Substitutions in a nanobody against a TetR-family protein

The target was the transcriptional regulator TetR C-terminal Firmicutes type domain-containing protein from Eisenbergiella tayi.

Target sequence: MFRIYSEHQNGKFYLSPYTDIMIDNDKLLIRQTLFNCIIKINCKPAWAQELLELLYMGVGEQVLLAYFKQNMSAEEAQKTVNNWLRMGVLE

Starting nanobody, numbered sequentially along the chain: QVQLQESGGGLVQAGGSLRLSCTASGRTFSILVMGWFRQAPGKDREFVAAIGRYGIVLDNAGSVKGRFTISRDNAKNTVYLQMNSLKPEDTAVYYCAAITRGNRDPEDDFNYWGQGTQVTVSS

Here is the predicted structure of the unmutated complex.
Amino acid sequence: MFRIYSEHQNGKFYLSPYTDIMIDNDKLLIRQTLFNCIIKINCKPAWAQELLELLYMGVGEQVLLAYFKQNMSAEEAQKTVNNWLRMGVLE
Amino acid sequence: QVQLQESGGGLVQAGGSLRLSCTASGRTFSILVMGWFRQAPGKDREFVAAIGRYGIVLDNAGSVKGRFTISRDNAKNTVYLQMNSLKPEDTAVYYCAAITRGNRDPEDDFNYWGQGTQVTVSS
């Protein structure tokens, strides 16, 4: 499957089906399997689990940014969402 | 299938404190996130804070940061909003809200709402 839906439209963000996930005690690792890029986030397992549950059902930008803003500025949180979209981790 | 009931609102002088409570009932296992919004007369409803199922706290930045603290009591299915150093501009109706599994709204995350509790901060 080609990655042809990287540009986000109205509504909610979803985790790409082309990702491999690892959660351990101190980090979340996501590998985007089509573009073979890797994201690492230092975090607790509970943060990763909650974020992924929300992304499976679809989550709006406000709530998604609030999750990232726990560990970074509002500007950094927006950049992170944009990077995850660009890298094909979010859809 | 989920009901939310707020309590703890009232009249308080500027600089004072108030603690709001929201108790969930019904299919509480389906709740992923609980939080608080507020709406002052003539203004849009504003996100205040939220807390996830595993206790991950989400806060609004800016005017409420450092003054409002959200917490939860799992045994009582209750979320709290501790509001300190209250200002007249905090006057609003405060709504408890929840995100549940099975939410099908294409735009809104929060799909269950309480009836609201009035908070009035006098000079």
């Amino acid at each position: 499957m080609f990655r042809i839906y990287s540009e986000h439209q109205n509504g909610k963000f979803y985790l790409s089906p082309y990702t491999d996930i690892m959660i351990d005690n101190d980090k979340l690792l996501i590998r985007q399997t089509l573009f073979n890029c890797i994201i690492k986030i230092n975090c607790k397992p509970a943060w990763a689990q909650e974020l992924l549950e929300l992304l499976y059902m679809g989550v709006g930008e406000q709530v998604l940014l609030a999750y990232f803003k726990q560990n970074m500025s509002a500007e950094e949180a927006q950049k992170t969402v944009n990077n995850w979209l660009r890298m094909g981790v979010l859809e | 299938q989920v009901q939310l009931q707020e309590s703890g609102g009232g009249l308080v002088q500027a600089g004072g404190s108030l603690r709001l409570s929201c108790t969930a009932s019904g299919r509480t296992f389906s709740i992923l996130v609980m939080g608080w919004f507020r709406q002052a007369p003539g203004k849009d409803r504003e996100f205040v804070a939220a807390i996830g199922r595993y206790g991950i706290v989400l806060d609004n930045a800016g005017s409420v940061k450092g003054r409002f603290t959200i917490s939860r009591d799992n045994a009582k299915n209750t979320v709290y909003l501790q509001m300190n150093s209250l200002k007249p501009e905090d006057t609003a109706v405060y709504y408890c809200a929840a995100i549940t599994r099975g939410n099908r709204d294409p735009e809104d995350d929060f799909n269950y709402w309480g009836q609201g509790t009035q908070v009035t901060v006098s000079s």

All structures and outcomes below are computed predictions, untested by experiment.

1. With tryptophan in place of Leu58 in the nanobody's CDR2, the modelled interface deteriorated sharply. The leucine had rested against Ala66 and Tyr67 on a target helix, whereas the mutant could not be placed reliably on the target. The indole was probably too bulky for that surface, and the starting design remained the current lead.

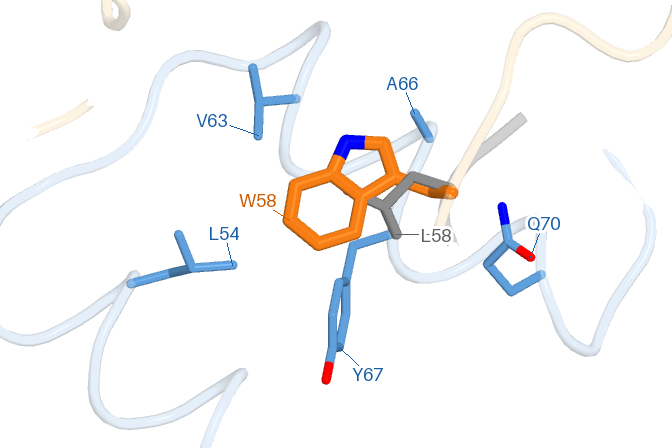
Tryptophan in place of Leu58, with the old side chain gray, the new one orange and target residues, including Ala66 and Tyr67, blue. Dashes in these pictures mark polar contacts in a single prediction; the text goes by what most predictions agree on, which may be fewer bonds.

2. Phenylalanine in place of Ile56, together with serine in place of Ile99, caused a large deterioration. In CDR2, Ile56 had packed against the target's Trp47, Glu50, Tyr67 and Gln70, while Ile99 in CDR3 had met target Val63. No dependable binding arrangement emerged, and the effects of enlarging one side chain and shrinking the other could not be separated.

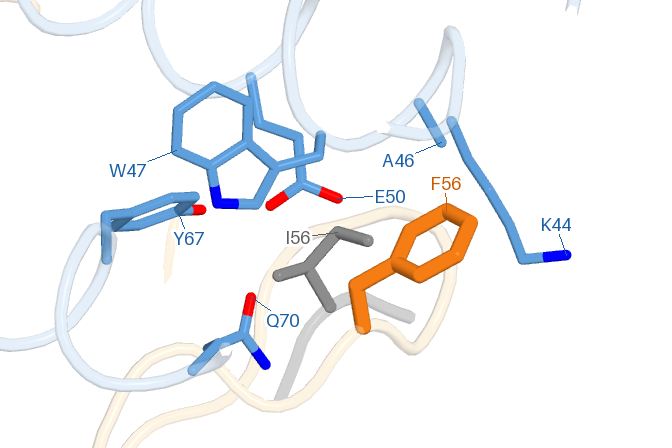
Phenylalanine in place of Ile56, overlaid on the earlier pose beside target Trp47, Glu50, Tyr67 and Gln70.

3. Glycine in place of Ile56 made the modelled interface deteriorate greatly. The substitution removed the side chain that had lain against target Trp47, Glu50, Tyr67 and Gln70, and the nanobody's position became uncertain. Lost packing or a more flexible CDR2 could have been responsible.

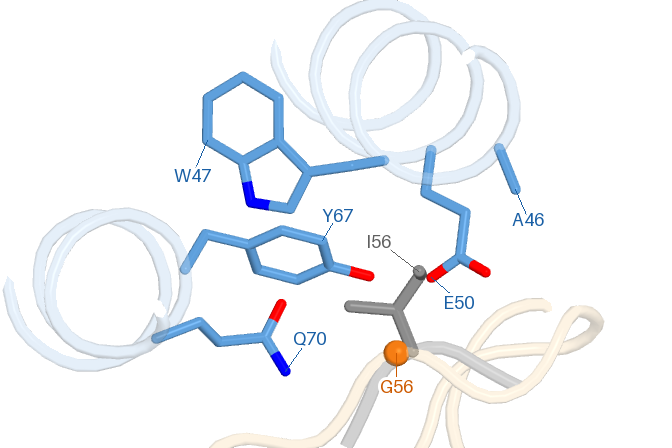
Glycine in place of Ile56, overlaid on the earlier pose near target Trp47, Glu50 and Tyr67.

4. In a mutant with arginine in place of Tyr54 and tyrosine in place of Val57, the modelled interface deteriorated severely. The nanobody's Tyr54 had leaned on target Ala46 and Glu50, with a backbone hydrogen bond to the latter, and its Val57 had made a backbone hydrogen bond to target Gln70. The mutant's placement was too doubtful to reveal the cause.

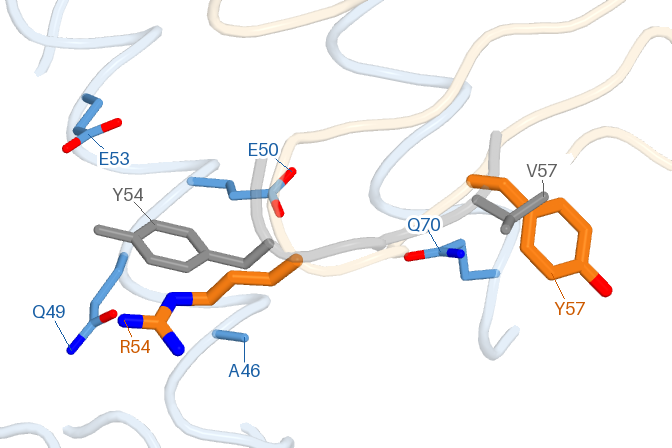
Arginine in place of Tyr54 and tyrosine in place of Val57, overlaid on the earlier pose with target Ala46, Glu50 and Gln70.

5. With asparagine in place of Arg53, aspartate in place of Glu107 and serine in place of Asp108, the modelled interface improved. Position 53 gave up a salt bridge to target Glu53 and only grazed target Glu50. In CDR3, Asp107 had no stable partner, and Ser108 kept the backbone hydrogen bond to target Lys12. The nanobody's Tyr54 gained packing against target Gln49, which may have helped, although no single substitution could be credited. This mutant became the current lead.

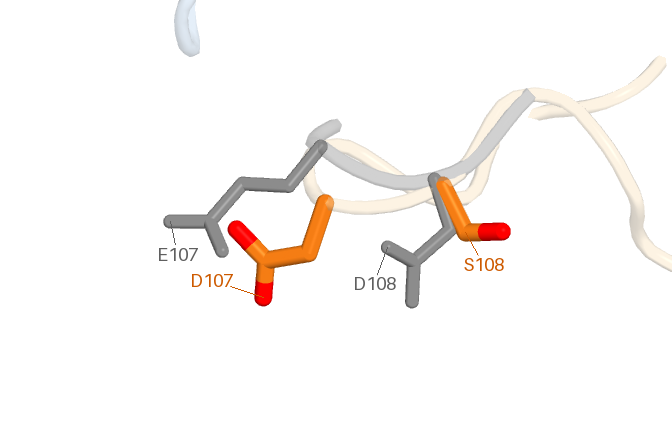
Serine in place of Asp108 and aspartate in place of Glu107, with no target residue near enough to draw.

6. Threonine in place of Ile56 improved the modelled interface greatly. The isoleucine had packed against target Ala46, Trp47, Glu50 and Tyr67. Threonine kept the Tyr67 contact and a backbone hydrogen bond to Glu50, and added a side-chain hydrogen bond to that glutamate. Its hydroxyl and methyl groups apparently suited a site bordered by a carboxylate and an aromatic ring. The nanobody's Leu32 and Val33 also settled against target Leu54, and its Asn53 hydrogen-bonded to target Glu53. The mutant took over as the current lead.

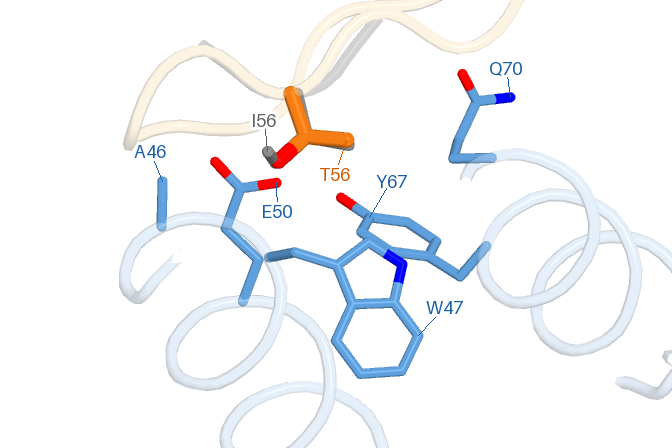
Threonine in place of Ile56, among target Ala46, Trp47, Glu50, Tyr67 and Gln70.

7. Threonine in place of Asp59, serine in place of Gly102 and aspartate in place of Pro106 together brought a large deterioration. The original residues had only brushed the target. Asp106 gained a backbone hydrogen bond to target Lys12, and nanobody Arg104 bonded to the backbone of target Tyr56. However, the nanobody's Asp105 and Ser108 lost their bonds to Lys12, and its Asn53 released target Glu53. Removing proline and glycine may have reshaped CDR3.

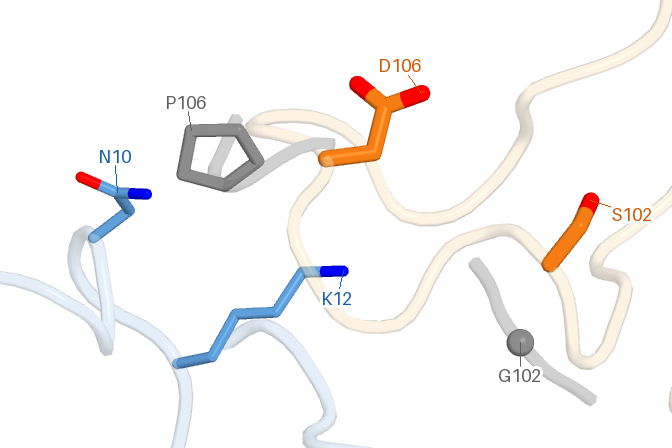
Aspartate in place of Pro106 and serine in place of Gly102, with target Asn10 and Lys12.

8. With arginine in place of both Leu32 and Val57, and isoleucine in place of Leu58, the modelled interface deteriorated markedly. Leu32 in CDR1 had covered target Glu53, Leu54 and Met57, and Leu58 in CDR2 had covered target Ala66, Tyr67 and Gln70, while Val57 made little contact. No convincing complex was predicted, perhaps because charge or altered branching disturbed those patches.

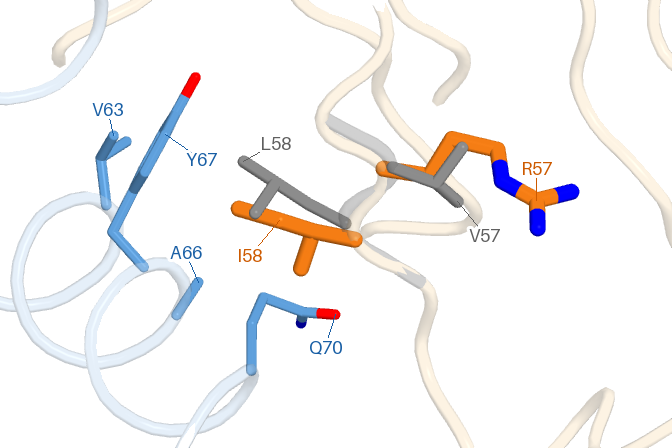
Isoleucine in place of Leu58 and arginine in place of Val57, overlaid on the earlier pose near target Ala66, Tyr67 and Gln70.

9. Asparagine in place of Asp105 made the modelled interface deteriorate. The backbone hydrogen bond to target Lys12 survived, but nanobody Asn53 lost its bond to target Glu53. Removing a negative charge may have weakened longer-range attraction to the lysine, though the local contacts offered no explanation.

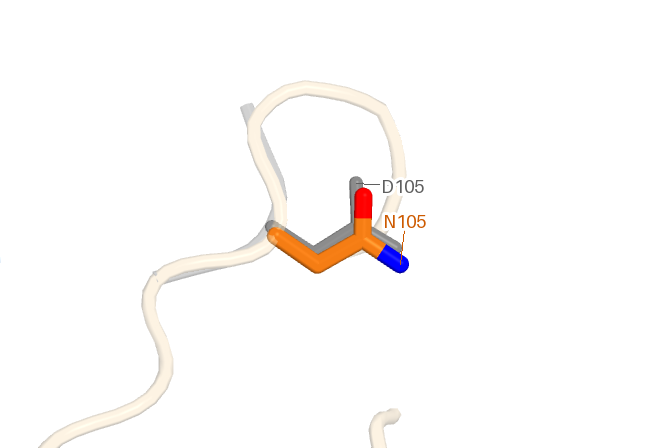
Asparagine in place of Asp105, with no target residue within drawing range.

10. Given tyrosine in place of Ile99 and lysine in place of Asp105, the modelled interface deteriorated steeply. Ile99 had touched target Leu54 and Val63. The tyrosine kept Leu54, traded Val63 for Val59, and hydrogen-bonded to the target's Lys12 and Gly60 backbone. The nanobody shifted, its residues 105 and 108 lost their bonds to Lys12, and its Leu32 and Asn53 parted from target Met57 and Glu53, respectively. Ring bulk or repulsion between the lysines plausibly outweighed the new bonds.

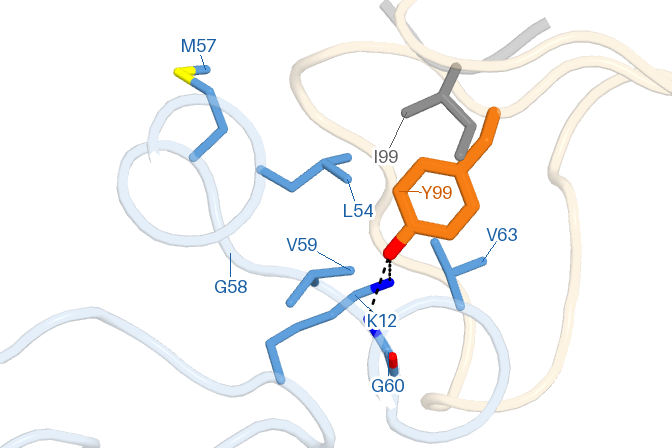
Tyrosine in place of Ile99, with target Lys12, Leu54, Val59, Gly60 and Val63.

11. Phenylalanine in place of Ile99, paired with asparagine in place of Gly102, led to a severe deterioration. Ile99 had sat against target Leu54 and Val63, and Gly102 had skimmed target Met57. The mutant found no well-defined position. An aromatic ring may have fitted poorly at 99, but the second substitution left that unproven.

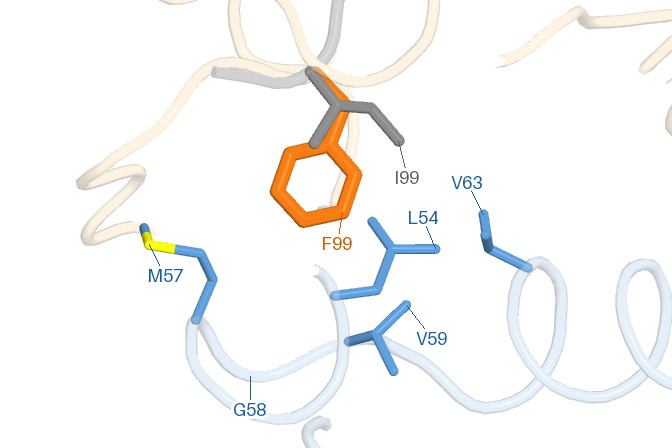
Phenylalanine in place of Ile99, near target Leu54, Met57 and Val63.

12. With tryptophan in place of Val33, the modelled interface deteriorated greatly. This CDR1 valine had packed against target Leu54, and the mutant could not be positioned with confidence. Since both side chains are hydrophobic, lack of room was the likelier cause.

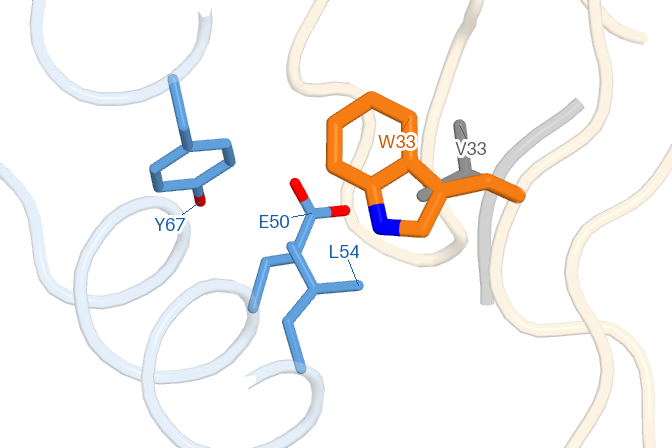
Tryptophan in place of Val33, beside target Glu50, Leu54 and Tyr67.

13. Arginine in place of Asn53, glycine in place of Thr56 and serine in place of Val57 produced a large deterioration. The nanobody's Asn53 had bonded to target Glu53, and its Thr56 had engaged target Glu50 and Tyr67. No reliable arrangement was found. Loss of the threonine was a reasonable suspect, as glycine alone had been costly at that position.

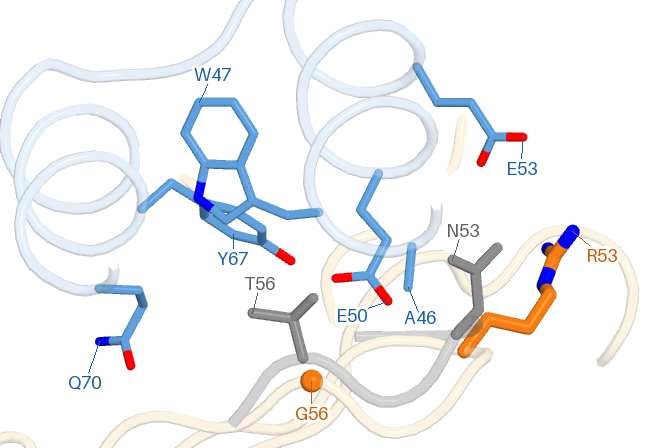
Glycine in place of Thr56 and arginine in place of Asn53, overlaid on the earlier pose with target Glu50, Glu53 and Tyr67.

14. When the nanobody carried aspartate in place of Gly52, phenylalanine in place of Leu58 and arginine in place of Pro106, the modelled interface deteriorated sharply. Gly52 had lain near target Glu50, Leu58 against target Ala66, Tyr67 and Gln70, and Pro106 near target Lys12. The substitutions may therefore have combined crowding with like-charge repulsion, but the predicted complex was too uncertain to tell.

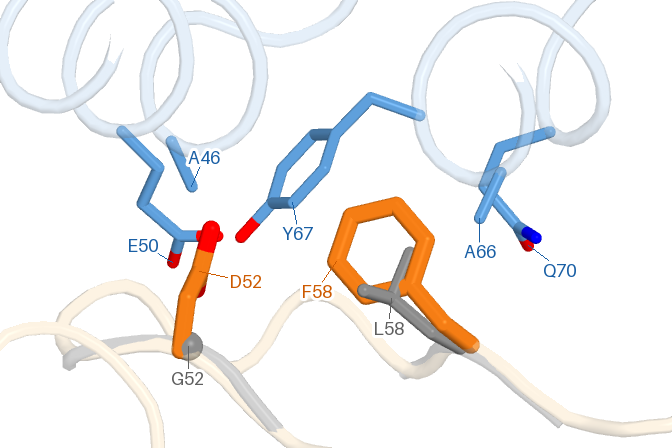
Phenylalanine in place of Leu58 and aspartate in place of Gly52, overlaid on the earlier pose near target Glu50, Ala66 and Tyr67.

15. Phenylalanine in place of Asn53 and asparagine in place of Asp109 made the modelled interface deteriorate severely. Asp109 had formed a salt bridge with target Lys12, bonded to the target's Gly60 backbone and packed against its Val59 and Val63. An amide cannot form that salt bridge, nor can a phenyl ring supply Asn53's hydrogen bond to target Glu53. Either loss might have explained why no clear placement emerged.

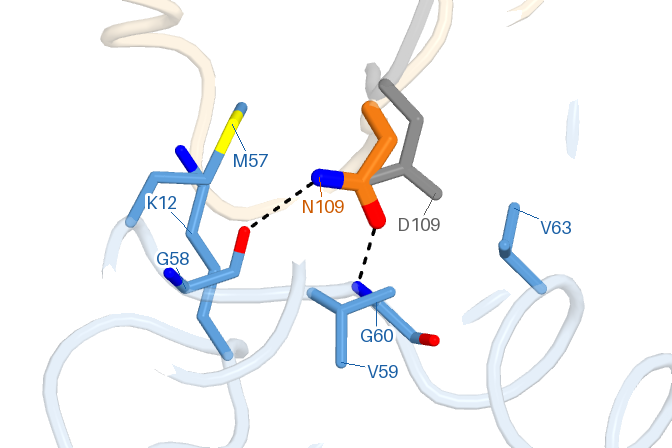
Asparagine in place of Asp109, with target Lys12, Val59, Gly60 and Val63.

16. With arginine in place of Asn53, glycine in place of Thr56 and proline in place of Val57, the modelled interface deteriorated markedly. Side-chain hydrogen bonds to target Glu50 and Glu53 gave way to backbone bonds, from Arg53 to Glu50 and from Gly56 and Pro57 to target Gln70. Nanobody Asp59 gained a salt bridge to target Lys69. This apparently did not repay the lost bonds and the reduced packing of the nanobody's Val33, Tyr54 and Leu58.

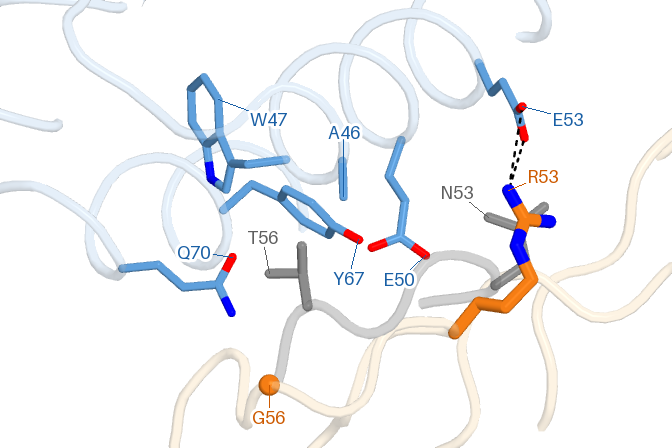
Glycine in place of Thr56 and arginine in place of Asn53, with target Glu50, Glu53 and Gln70.

17. Serine in place of Gly55 and asparagine in place of Ser108 resulted in a large deterioration. Position 108 kept its backbone hydrogen bond to target Lys12, but position 55 lost its own to target Glu50. The nanobody's Asn53 switched from target Glu53 to a backbone bond with Glu50, its Thr56 reached target Gln70, and its Leu32 and Val33 left target Leu54. This pattern suggested a disturbance in CDR2, although neither substitution was tried alone.

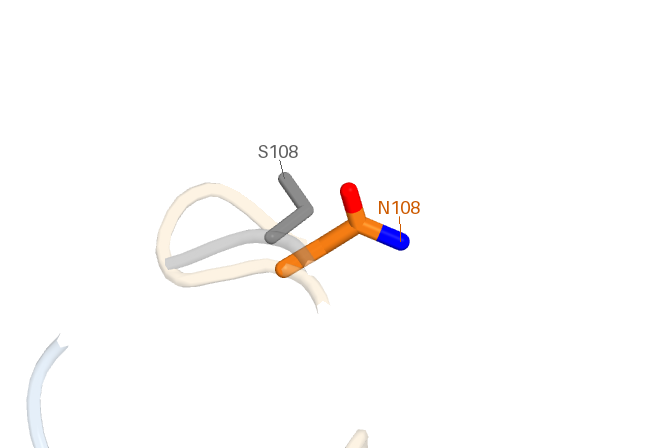
Asparagine in place of Ser108, with no target residue close enough to show.

18. With lysine in place of Tyr54 and serine in place of Val57, the modelled interface improved. Lysine preserved the packing against target Ala46, Gln49 and Glu50, and the backbone bond to Glu50. Ser57 made a backbone hydrogen bond to target Gln70, which valine had only grazed, while nanobody Asn53 lost its bond to target Glu53. The new bond or a positive charge beside an acidic helix may have helped, though the lysine formed no salt bridge. This mutant became the current lead.

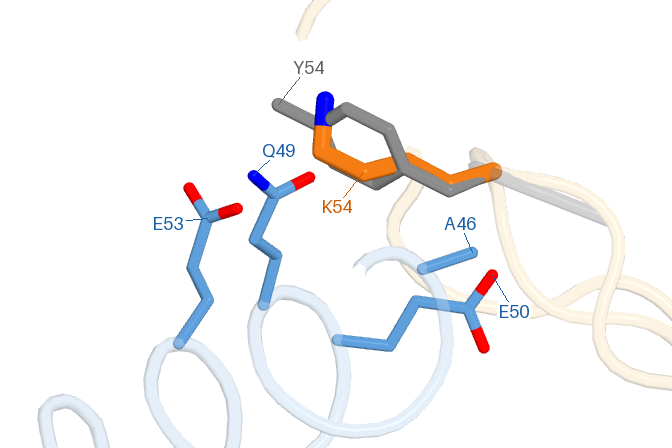
Lysine in place of Tyr54, beside target Ala46, Gln49, Glu50 and Glu53.

19. Phenylalanine in place of Leu32 caused the modelled interface to deteriorate. The ring still met target Glu53 and Leu54 but exchanged target Met57 for Glu50, and nanobody Val33 lost its contact with Leu54. The larger side chain seemed to trade hydrophobic packing for a more polar neighbour.

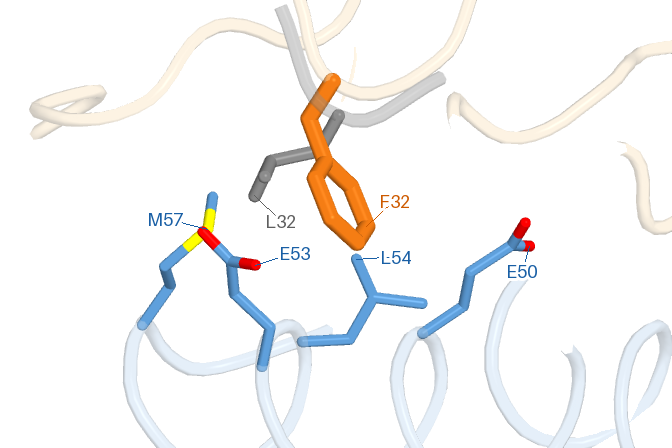
Phenylalanine in place of Leu32, with target Glu50, Glu53, Leu54 and Met57.

The best design overall was mutant 18, whose modelled interface was confidently predicted and greatly improved over the start. It carried Asn53, Lys54, Thr56, Ser57, Asp107 and Ser108.

Final sequence: QVQLQESGGGLVQAGGSLRLSCTASGRTFSILVMGWFRQAPGKDREFVAAIGNKGTSLDNAGSVKGRFTISRDNAKNTVYLQMNSLKPEDTAVYYCAAITRGNRDPDSDFNYWGQGTQVTVSS

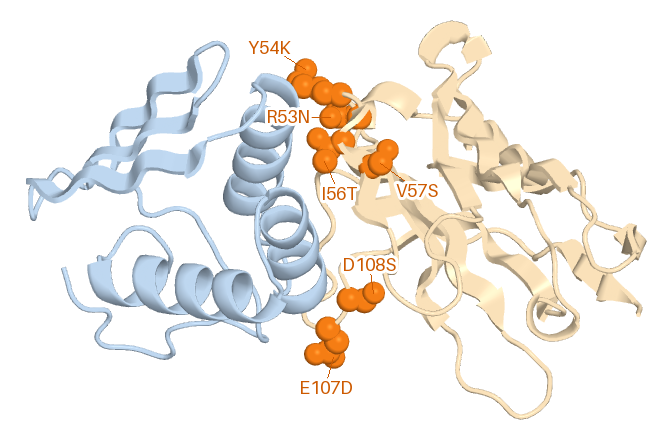
The final complex, with the target pale blue, the nanobody pale orange and side chains that differ from the start as orange spheres.

The predictions favored moderately sized aliphatic side chains against this target's hydrophobic surface. The nanobody's Leu32, Val33 and Ile99 together covered target Leu54, Met57 and Val63, and its Leu58 lay on target Ala66 and Tyr67. Every mutant with an aromatic residue at one of these positions deteriorated, although at 99 the ring was never tried alone.

In CDR2, the clearest preference was for threonine at 56, which could both hydrogen-bond to target Glu50 and pack against target Tyr67. Around it, the models favored glycine at 55 and the pairing of lysine at 54 with serine at 57, all making backbone hydrogen bonds. In CDR3, the best design retained salt bridges from Arg101 to target Glu53 and from Asp109 to target Lys12, a lysine also held by backbone bonds from Asp105 and Ser108. The nanobody's Asn103 and Phe110 added packing against target Met57 and Val63, respectively.

Besides extra bulk, the predictions disfavored glycine at 56 and loss of the aspartate at 105. Less certainly, because substitutions came together, they disfavored replacing the nanobody's Asp109, Pro106 or glycines at 52, 55 and 102. New polar contacts brought no predicted net benefit when the packing of its Leu32 or Val33 was given up.